Mutating a nanobody against translationally controlled tumor protein 2

The helical site on translationally controlled tumor protein 2 posed a mixed chemical problem. Its hydrophobic side chains lay among lysines and a glutamate, so a binder had to cover greasy surface while leaving the charges either solvated or paired.

Target sequence: MLVYQDILTGDELLSDSFPYKEIENGMLWEVEGKNPSGEEGGEDEGVDDQAVKVVDIIDTFRLQEQPSFDKKQFVMFMKRYIKQLSPKLDSENQELFKKHIESATKFLMSKLKDFQFFVGESMEGEEGSLVFAYYREGATDPTFLYLAYGLKEIKC

Starting nanobody: QVQLVESGGGLVQAGGSLRLSCAASGSTSSIQIYGWYRQAPGKQRELVAAIDSDGSTLYADSVKGRFTISRGNAKNTVYLQMNSLSVEDTAVYYCAAADNVFFFLALFEEAYDYWGQGTQVTVSS

Computed backbone of the complex, before any changes:
Amino acid sequence: MLVYQDILTGDELLSDSFPYKEIENGMLWEVEGKNPSGEEGGEDEGVDDQAVKVVDIIDTFRLQEQPSFDKKQFVMFMKRYIKQLSPKLDSENQELFKKHIESATKFLMSKLKDFQFFVGESMEGEEGSLVFAYYREGATDPTFLYLAYGLKEIKC
Amino acid sequence: QVQLVESGGGLVQAGGSLRLSCAASGSTSSIQIYGWYRQAPGKQRELVAAIDSDGSTLYADSVKGRFTISRGNAKNTVYLQMNSLSVEDTAVYYCAAADNVFFFLALFEEAYDYWGQGTQVTVSS
Repeated sequence: MLVYQDILTGDELLSDSFPYKEIENGMLWEVEGKNPSGEEGGEDEGVDDQAVKVVDIIDTFRLQEQPSFDKKQFVMFMKRYIKQLSPKLDSENQELFKKHIESATKFLMSKLKDFQFFVGESMEGEEGSLVFAYYREGATDPTFLYLAYGLKEIKC
Repeated sequence: QVQLVESGGGLVQAGGSLRLSCAASGSTSSIQIYGWYRQAPGKQRELVAAIDSDGSTLYADSVKGRFTISRGNAKNTVYLQMNSLSVEDTAVYYCAAADNVFFFLALFEEAYDYWGQGTQVTVSS
């Protein structure tokens, strides 16, 4: 089993139980989440409702929702994140990160008003990554976006 | 540390011209972007112009065609040439600089690490 940790905080943000698709030259991972079924809240009439009531990725990794970021807040985040992350990458990944992260940043900025924002379980939002979620047109399940170069693979 | 010092402000009649200078000192080799901002009385500070290390520029629509941002030969001095000035250009003008930032983010004052004290420009009718 592979777990993907935030390089900056050590929070577990994802695992290989959730397949990802690379976009933006590998700068972003796109992961499909799943909402609880519409029937699970009413499955046991008169019995306590212990069923999971949140999106599977959020529940599994205990992602903590943050207030929405406007453009100014997102710029502050990205500038800090890039500054903190770059020196922790090896030289090859530093060059790729430098080459492609601008395009990924523009992509994320174009969707800011559509995002829900999350941080890892530790809530170290000043030091770690954001995780972004949005709904595609007509979708009932959210799509998650991860800043891929900030993730470290750990074999468990 | 980087310090920025503006100069060249003053009183000028409408239709006139003025050239502002910004001298950067300290650890300037990492600066990727210089910008000029202005703040008129009772208004929020706004971008006027920006220039990156490659010489690319951008301008606010309100000054496009009238103002020109440029860098000096040593690259530690930034200029703002202001032509065809009007009363609406009256403001305190600030030099700003940023390291480790993408040029398209020059529109956001949060991207800038260093700010000057400002220089007053007053345009009389």

All structures and binding outcomes here were computed, and none was measured. Numbering is sequential along each chain and follows no antibody scheme.

The starting nanobody engaged the target through CDR3, where every mutation below also fell. Its Phe102 and Phe104 covered a patch including target Ile82, Ile101 and Thr105, while its Leu105 and Phe108 lay against target Val75 and Met109. Binder Glu110 touched target Lys72 and Met76, and target Lys79 formed a hydrogen bond with the backbone of binder Ala111 and a salt bridge with binder Asp113. Each variant was made from the best design so far, called the parent sequence.

1. With F108Y, the binder's predicted hold on the target tightened. Phe108 had touched target Lys71, Val75 and Met109, and the tyrosine kept Val75 and Met109. Elsewhere, binder Phe102 gained contact with target Phe97 and Lys98. The new hydroxyl had no evident partner, so the benefit may have come from how the loop settled. The mutation was kept.

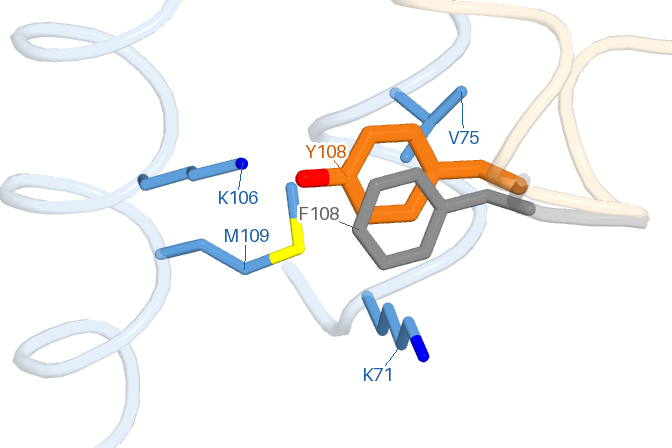
F108Y near target Lys71, Val75 and Met109, with the old side chain gray, the new one orange and target residues blue. Each close-up shows one of several predicted models, with close polar atoms joined by dashes; only those that persist from model to model count as bonds in the text.

2. The F104V, L107A, Y108D mutant was expected to bind far less avidly than the parent sequence. In the parent, Phe104 covered target Ile82, Ile101, Glu102 and Thr105, Tyr108 covered target Val75 and Met109, and Leu107 grazed target Glu102 and Lys106. The variant could not be placed reliably, plausibly because both rings were gone, and it was dropped.

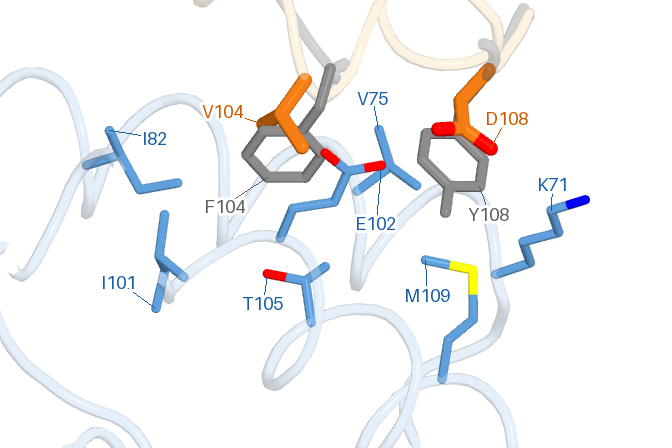
F104V and Y108D laid onto the parent's pose, with target Val75, Ile82, Ile101 and Met109.

3. In the F102Y variant, modelled binding was stronger than in the parent sequence. The ring stayed against target Ile82, Phe97, Lys98 and Ile101, and a hydrogen bond to target Ser86 appeared. Tyrosine seemed to suit a hydrophobic patch with a polar residue at its edge. This became the parent.

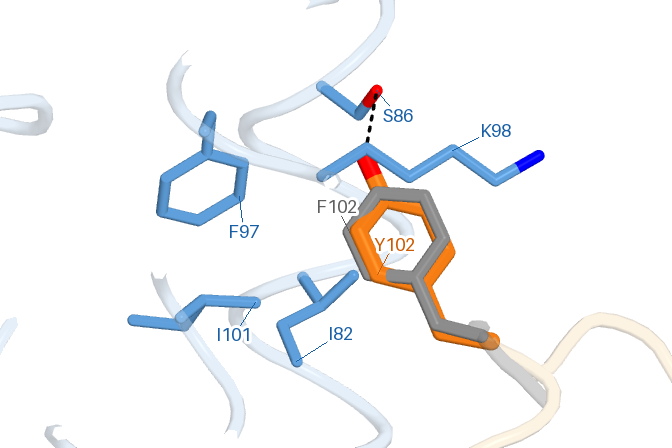
F102Y among target Ile82, Ser86, Phe97, Lys98 and Ile101.

4. V101E, L105Y and E110Q left the predicted hold far looser than that of the parent sequence. Binder Val101 and Leu105 had rested on target Lys79, and binder Glu110 on target Lys71, Lys72 and Val75. No trustworthy arrangement emerged for the variant, so contacts could not identify the damaging change. All three were discarded.

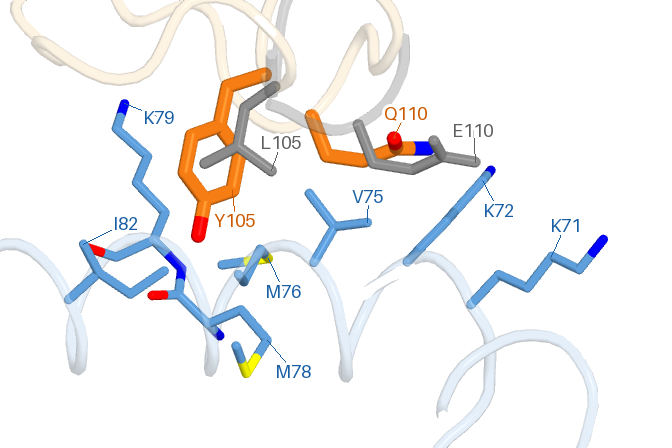
L105Y and E110Q with target Lys71, Lys72, Val75 and Lys79.

5. With Y102K, F104V and D113N, the computed grip loosened sharply. These removed the two rings lying on target Ile82 and Ile101, along with the charge that paired with target Lys79. Any of those losses could have mattered, and the modelled complex was too uncertain to interpret. The parent stayed.

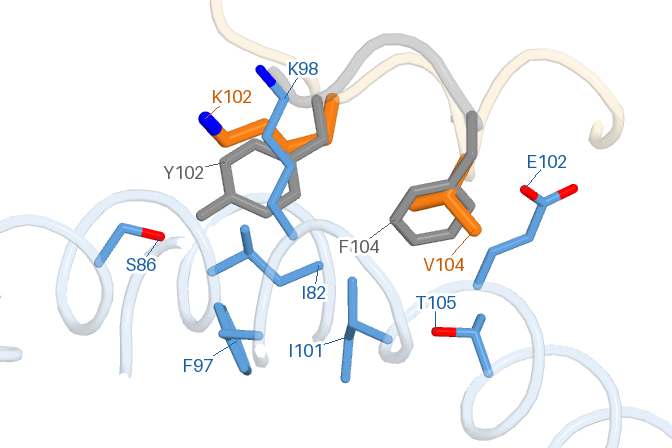
Y102K and F104V with target Ile82, Phe97, Ile101 and Thr105.

6. The V101T, L107Q mutant was predicted to bind more avidly than the parent sequence. Thr101 leaned on target Lys79 as the valine had. Gln107 hydrogen-bonded to target Glu102, which the leucine had only brushed. An amide is a reasonable neighbor for a carboxylate, but neither mutation was tested alone. Both were carried forward.

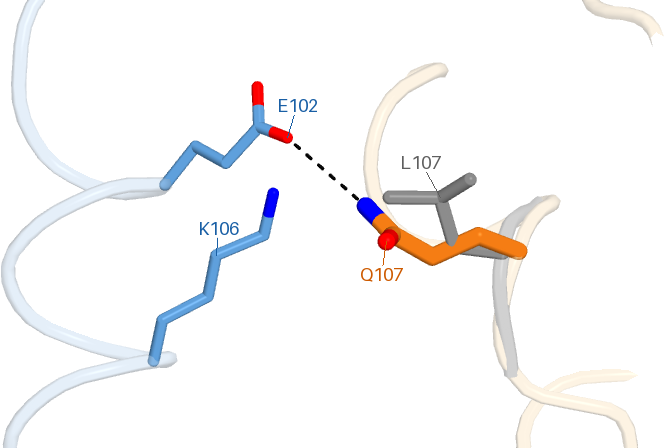
L107Q beside target Glu102 and Lys106.

7. In the N100T variant, predicted binding was about as strong as in the parent sequence. Asn100 had skimmed target Lys83, whereas the threonine sat against target Lys79. Binder Thr101 exchanged its own contact with that lysine for a backbone hydrogen bond to target Lys98, and binder Asp99 formed a salt bridge with target Lys83. The rearrangement brought no clear benefit and was not adopted.

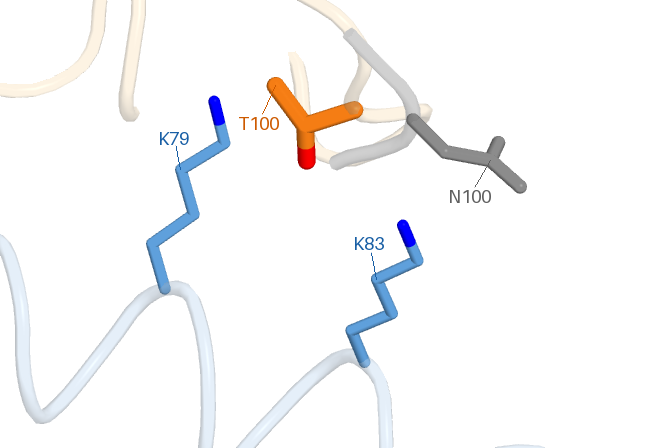
N100T beside target Lys79 and Lys83.

8. A98L, N100T and T101D left the modelled hold tighter than that of the parent sequence. Leu98 packed against target Lys79, which the alanine had hardly reached. Asp101 made a backbone hydrogen bond to target Lys98 in place of the threonine's Lys79 contact, while Thr100 had no lasting partner. Since N100T alone had been neutral, the gain probably involved at least one of the other mutations. All three were kept.

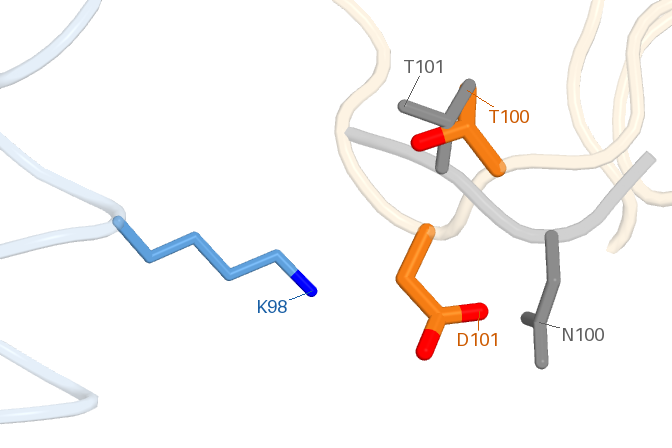
T101D and N100T near target Lys98, with the old binder laid onto the new pose.

9. With Y108V, the predicted hold loosened. In this parent Tyr108 spanned target Lys71, Val75 and Met109, but valine reached only Val75. Binder Phe104 also lost target Ile82 and Ile101, and a new salt bridge from binder Glu110 to target Lys71 did not compensate. The position appeared to need size as well as hydrophobicity, and the tyrosine stayed.

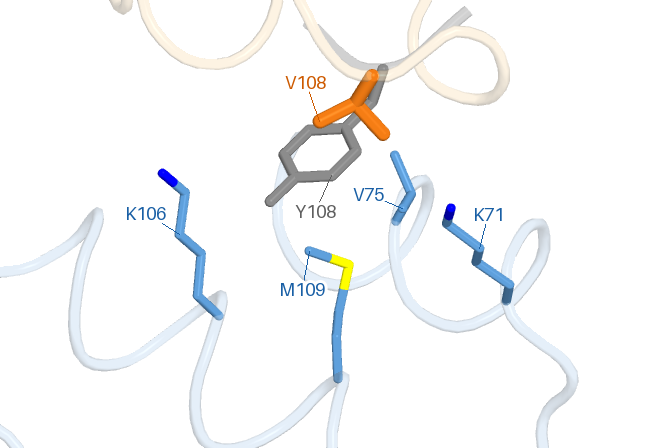
Y108V with target Lys71, Val75, Lys106 and Met109.

10. The Y102W mutant was expected to bind much as the parent sequence did. Tryptophan covered the same target residues but made no hydrogen bond to target Ser86, and the backbone bond from binder Asp101 to target Lys98 also went. The larger ring may have offset those losses. Tyrosine was retained.

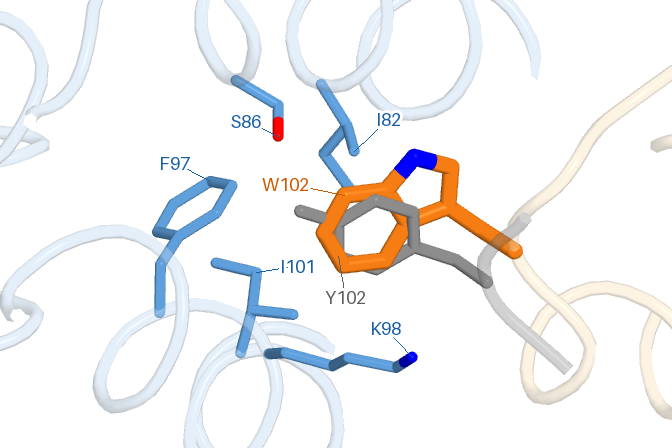
Y102W among target Ile82, Ser86, Phe97, Lys98 and Ile101.

11. In the E110D, D113T variant, computed binding roughly matched that of the parent sequence. The shorter Asp110 lost target Lys71 but kept Lys72 and Val75. Thr113 replaced the salt bridge to target Lys79 with a hydrogen bond. Binder Asp99 and Asp101 now paired with target Lys79 and Lys98 respectively, perhaps making up the difference. The parent was unchanged.

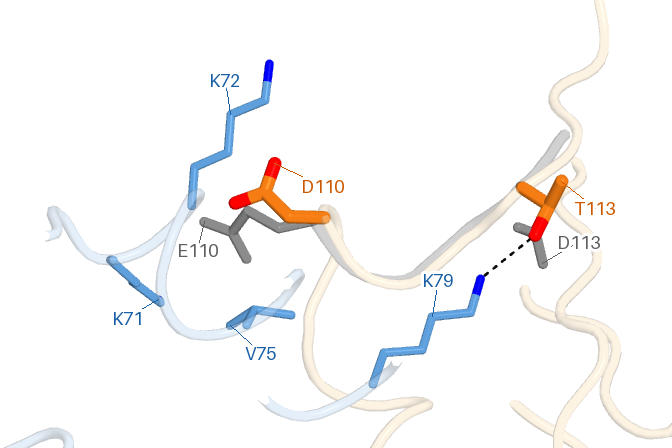
E110D and D113T with target Lys71, Lys72, Val75 and Lys79.

12. L98I and Y102I left the predicted hold much looser than that of the parent sequence. Ile98 scarcely reached target Lys79. Ile102 kept only target Ile82, giving up Phe97, Lys98, Ile101 and the hydrogen bond to Ser86. The missing ring looked the likelier cause, although the mutations were not separated. Neither was kept.

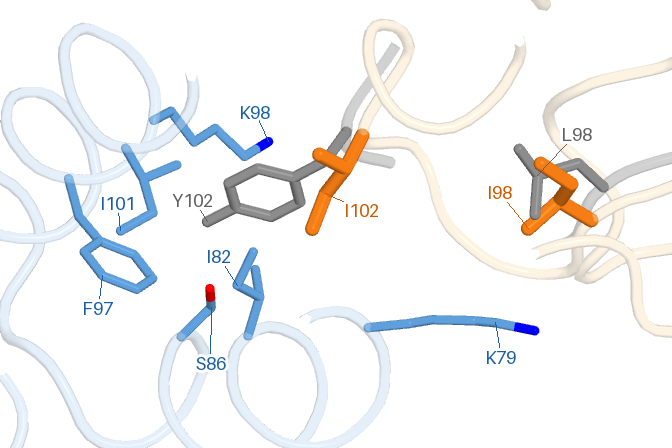
Y102I and L98I with target Lys79, Ile82, Ser86 and Phe97.

13. With L98V, Q107N and E110D, the modelled hold was essentially unchanged. Val98 made only glancing contact with target Lys79, Asn107 lost the hydrogen bond to target Glu102, and Asp110 again lost target Lys71. Tolerance of these shorter side chains suggested that none of those contacts was essential. The parent stood.

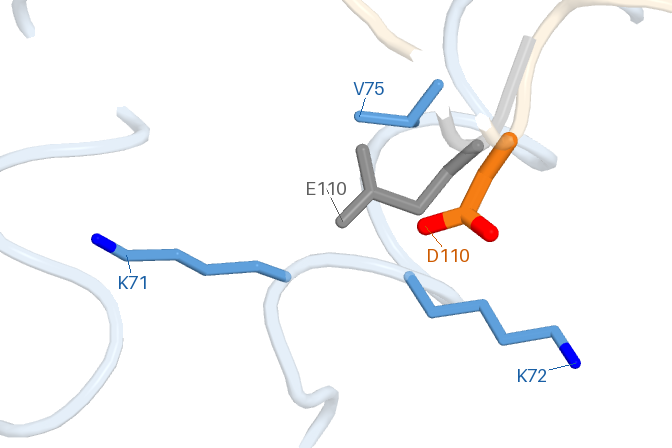
E110D beside target Lys71, Lys72 and Val75.

14. The D101W, F104K, A111E mutant was predicted to bind far less avidly than the parent sequence. Lys104 made a backbone hydrogen bond to target Glu102 but lost the ring's packing. Trp101 lay on target Met78 and Lys79 instead of bonding to Lys98, and Glu111 kept its backbone bond while adding packing around target Val75 and Met76. The binder shifted, and its Leu105, Gln107 and Tyr108 lost contacts. A charge replacing a ring on hydrophobic surface was one plausible cause. The variant was dropped.

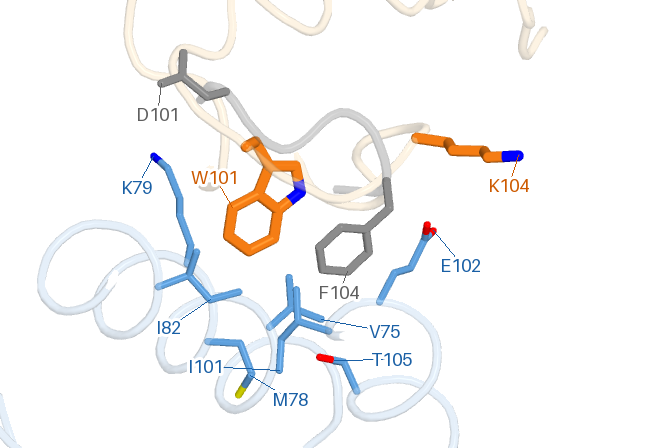
F104K and D101W with target Met78, Lys79, Ile82, Ile101 and Glu102.

15. In the E110F variant, predicted binding was about as strong as in the parent sequence. Phenylalanine kept the glutamate's contacts with target Lys72 and Val75 and lost Lys71. Despite the nearby lysines, this position apparently needed no negative charge and gained nothing from a ring. Glutamate stayed.

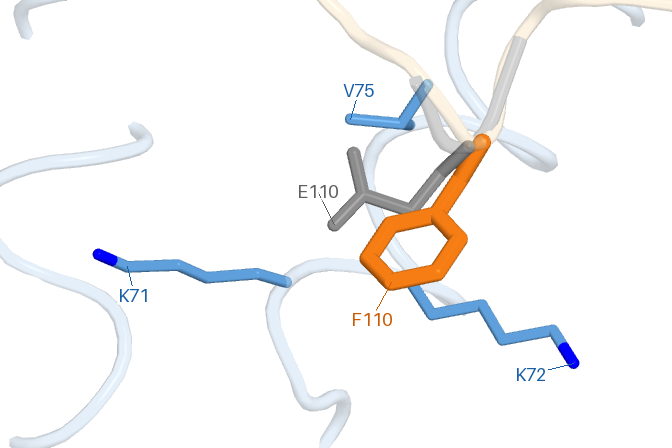
E110F beside target Lys71, Lys72 and Val75.

16. Y108R and E110L left the computed hold far looser than that of the parent sequence. Arg108 lost target Lys71 and Val75 and merely brushed Lys106 and Met109. Binder Gln107 lost its hydrogen bond, though binder Asp101 gained a salt bridge to target Lys98. Leu110 touched the same residues as the tolerated phenylalanine, so suspicion fell on the arginine, a cation among target lysines. Both mutations were rejected.

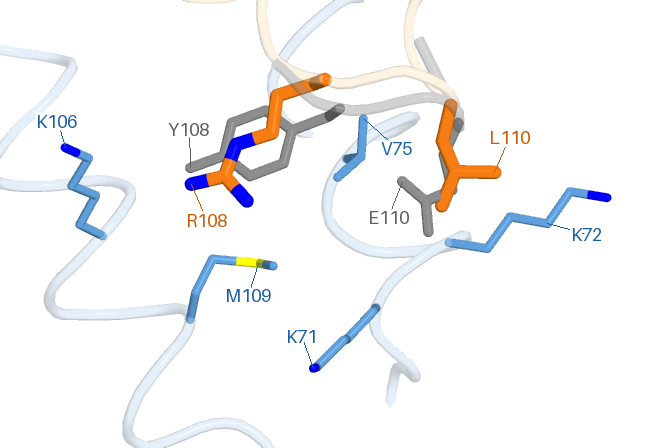
Y108R and E110L with target Lys71, Lys72, Val75, Lys106 and Met109.

17. With L98K, Q107W and Y108Q, the predicted hold loosened greatly. In the parent, Leu98 had touched target Lys79, Gln107 had bonded to target Glu102, and Tyr108 had covered target Lys71, Val75 and Met109. The variant had no dependable placement, so charge repulsion, crowding and loss of the ring all remained possible causes. It was not kept.

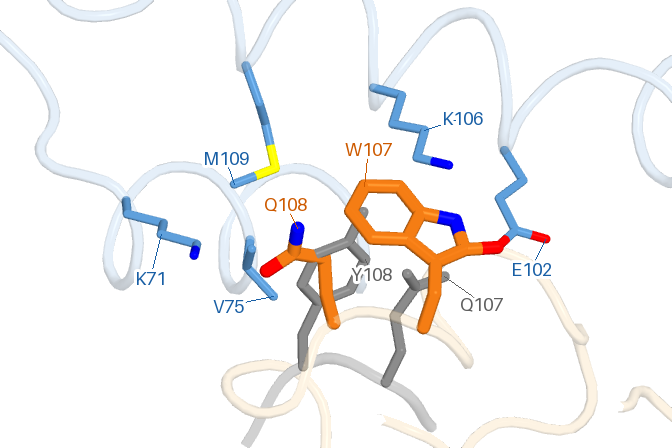
Y108Q and Q107W with target Val75, Glu102, Lys106 and Met109.

The best design was variant 8, carrying A98L, N100T, V101D, F102Y, L107Q and F108Y relative to the start. It was predicted to bind far better than the starting nanobody, and its interface was modelled with confidence.

Final sequence: QVQLVESGGGLVQAGGSLRLSCAASGSTSSIQIYGWYRQAPGKQRELVAAIDSDGSTLYADSVKGRFTISRGNAKNTVYLQMNSLSVEDTAVYYCAALDTDYFFLAQYEEAYDYWGQGTQVTVSS

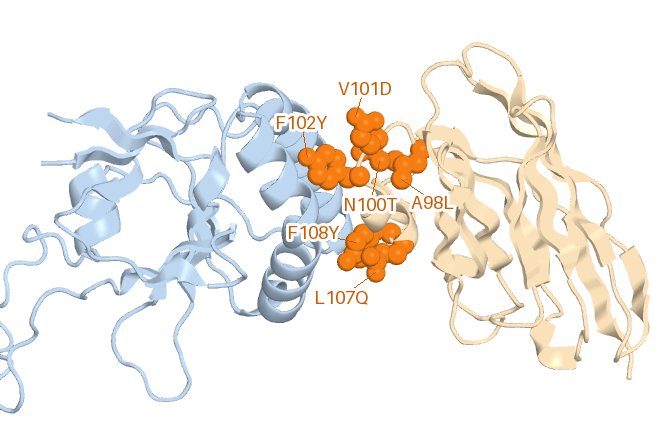
The final complex, with the target pale blue, the binder pale orange and side chains that differ from the start as orange spheres.

The predictions favored aromatic side chains at binder positions 102, 104 and 108. At 102, tyrosine covered target Ile82, Phe97 and Ile101 while bonding to Ser86, and tryptophan did about as well. At 108, tyrosine outperformed phenylalanine and valine over target Val75 and Met109. The case for Phe104, on target Ile82, Ile101 and Thr105, was less direct because it was only replaced alongside other residues.

Around those rings, the favored design met target Lys79 with Leu98, Leu105, Asp113 and the Ala111 backbone, target Lys98 with Asp101, and target Glu102 with Gln107. Binder positions 98, 107 and 113 tolerated some smaller side chains, and 110 accepted either an acid or a ring. The changes to avoid were small, aliphatic, amide or charged replacements for the three aromatics, since every variant containing one was predicted to bind more weakly.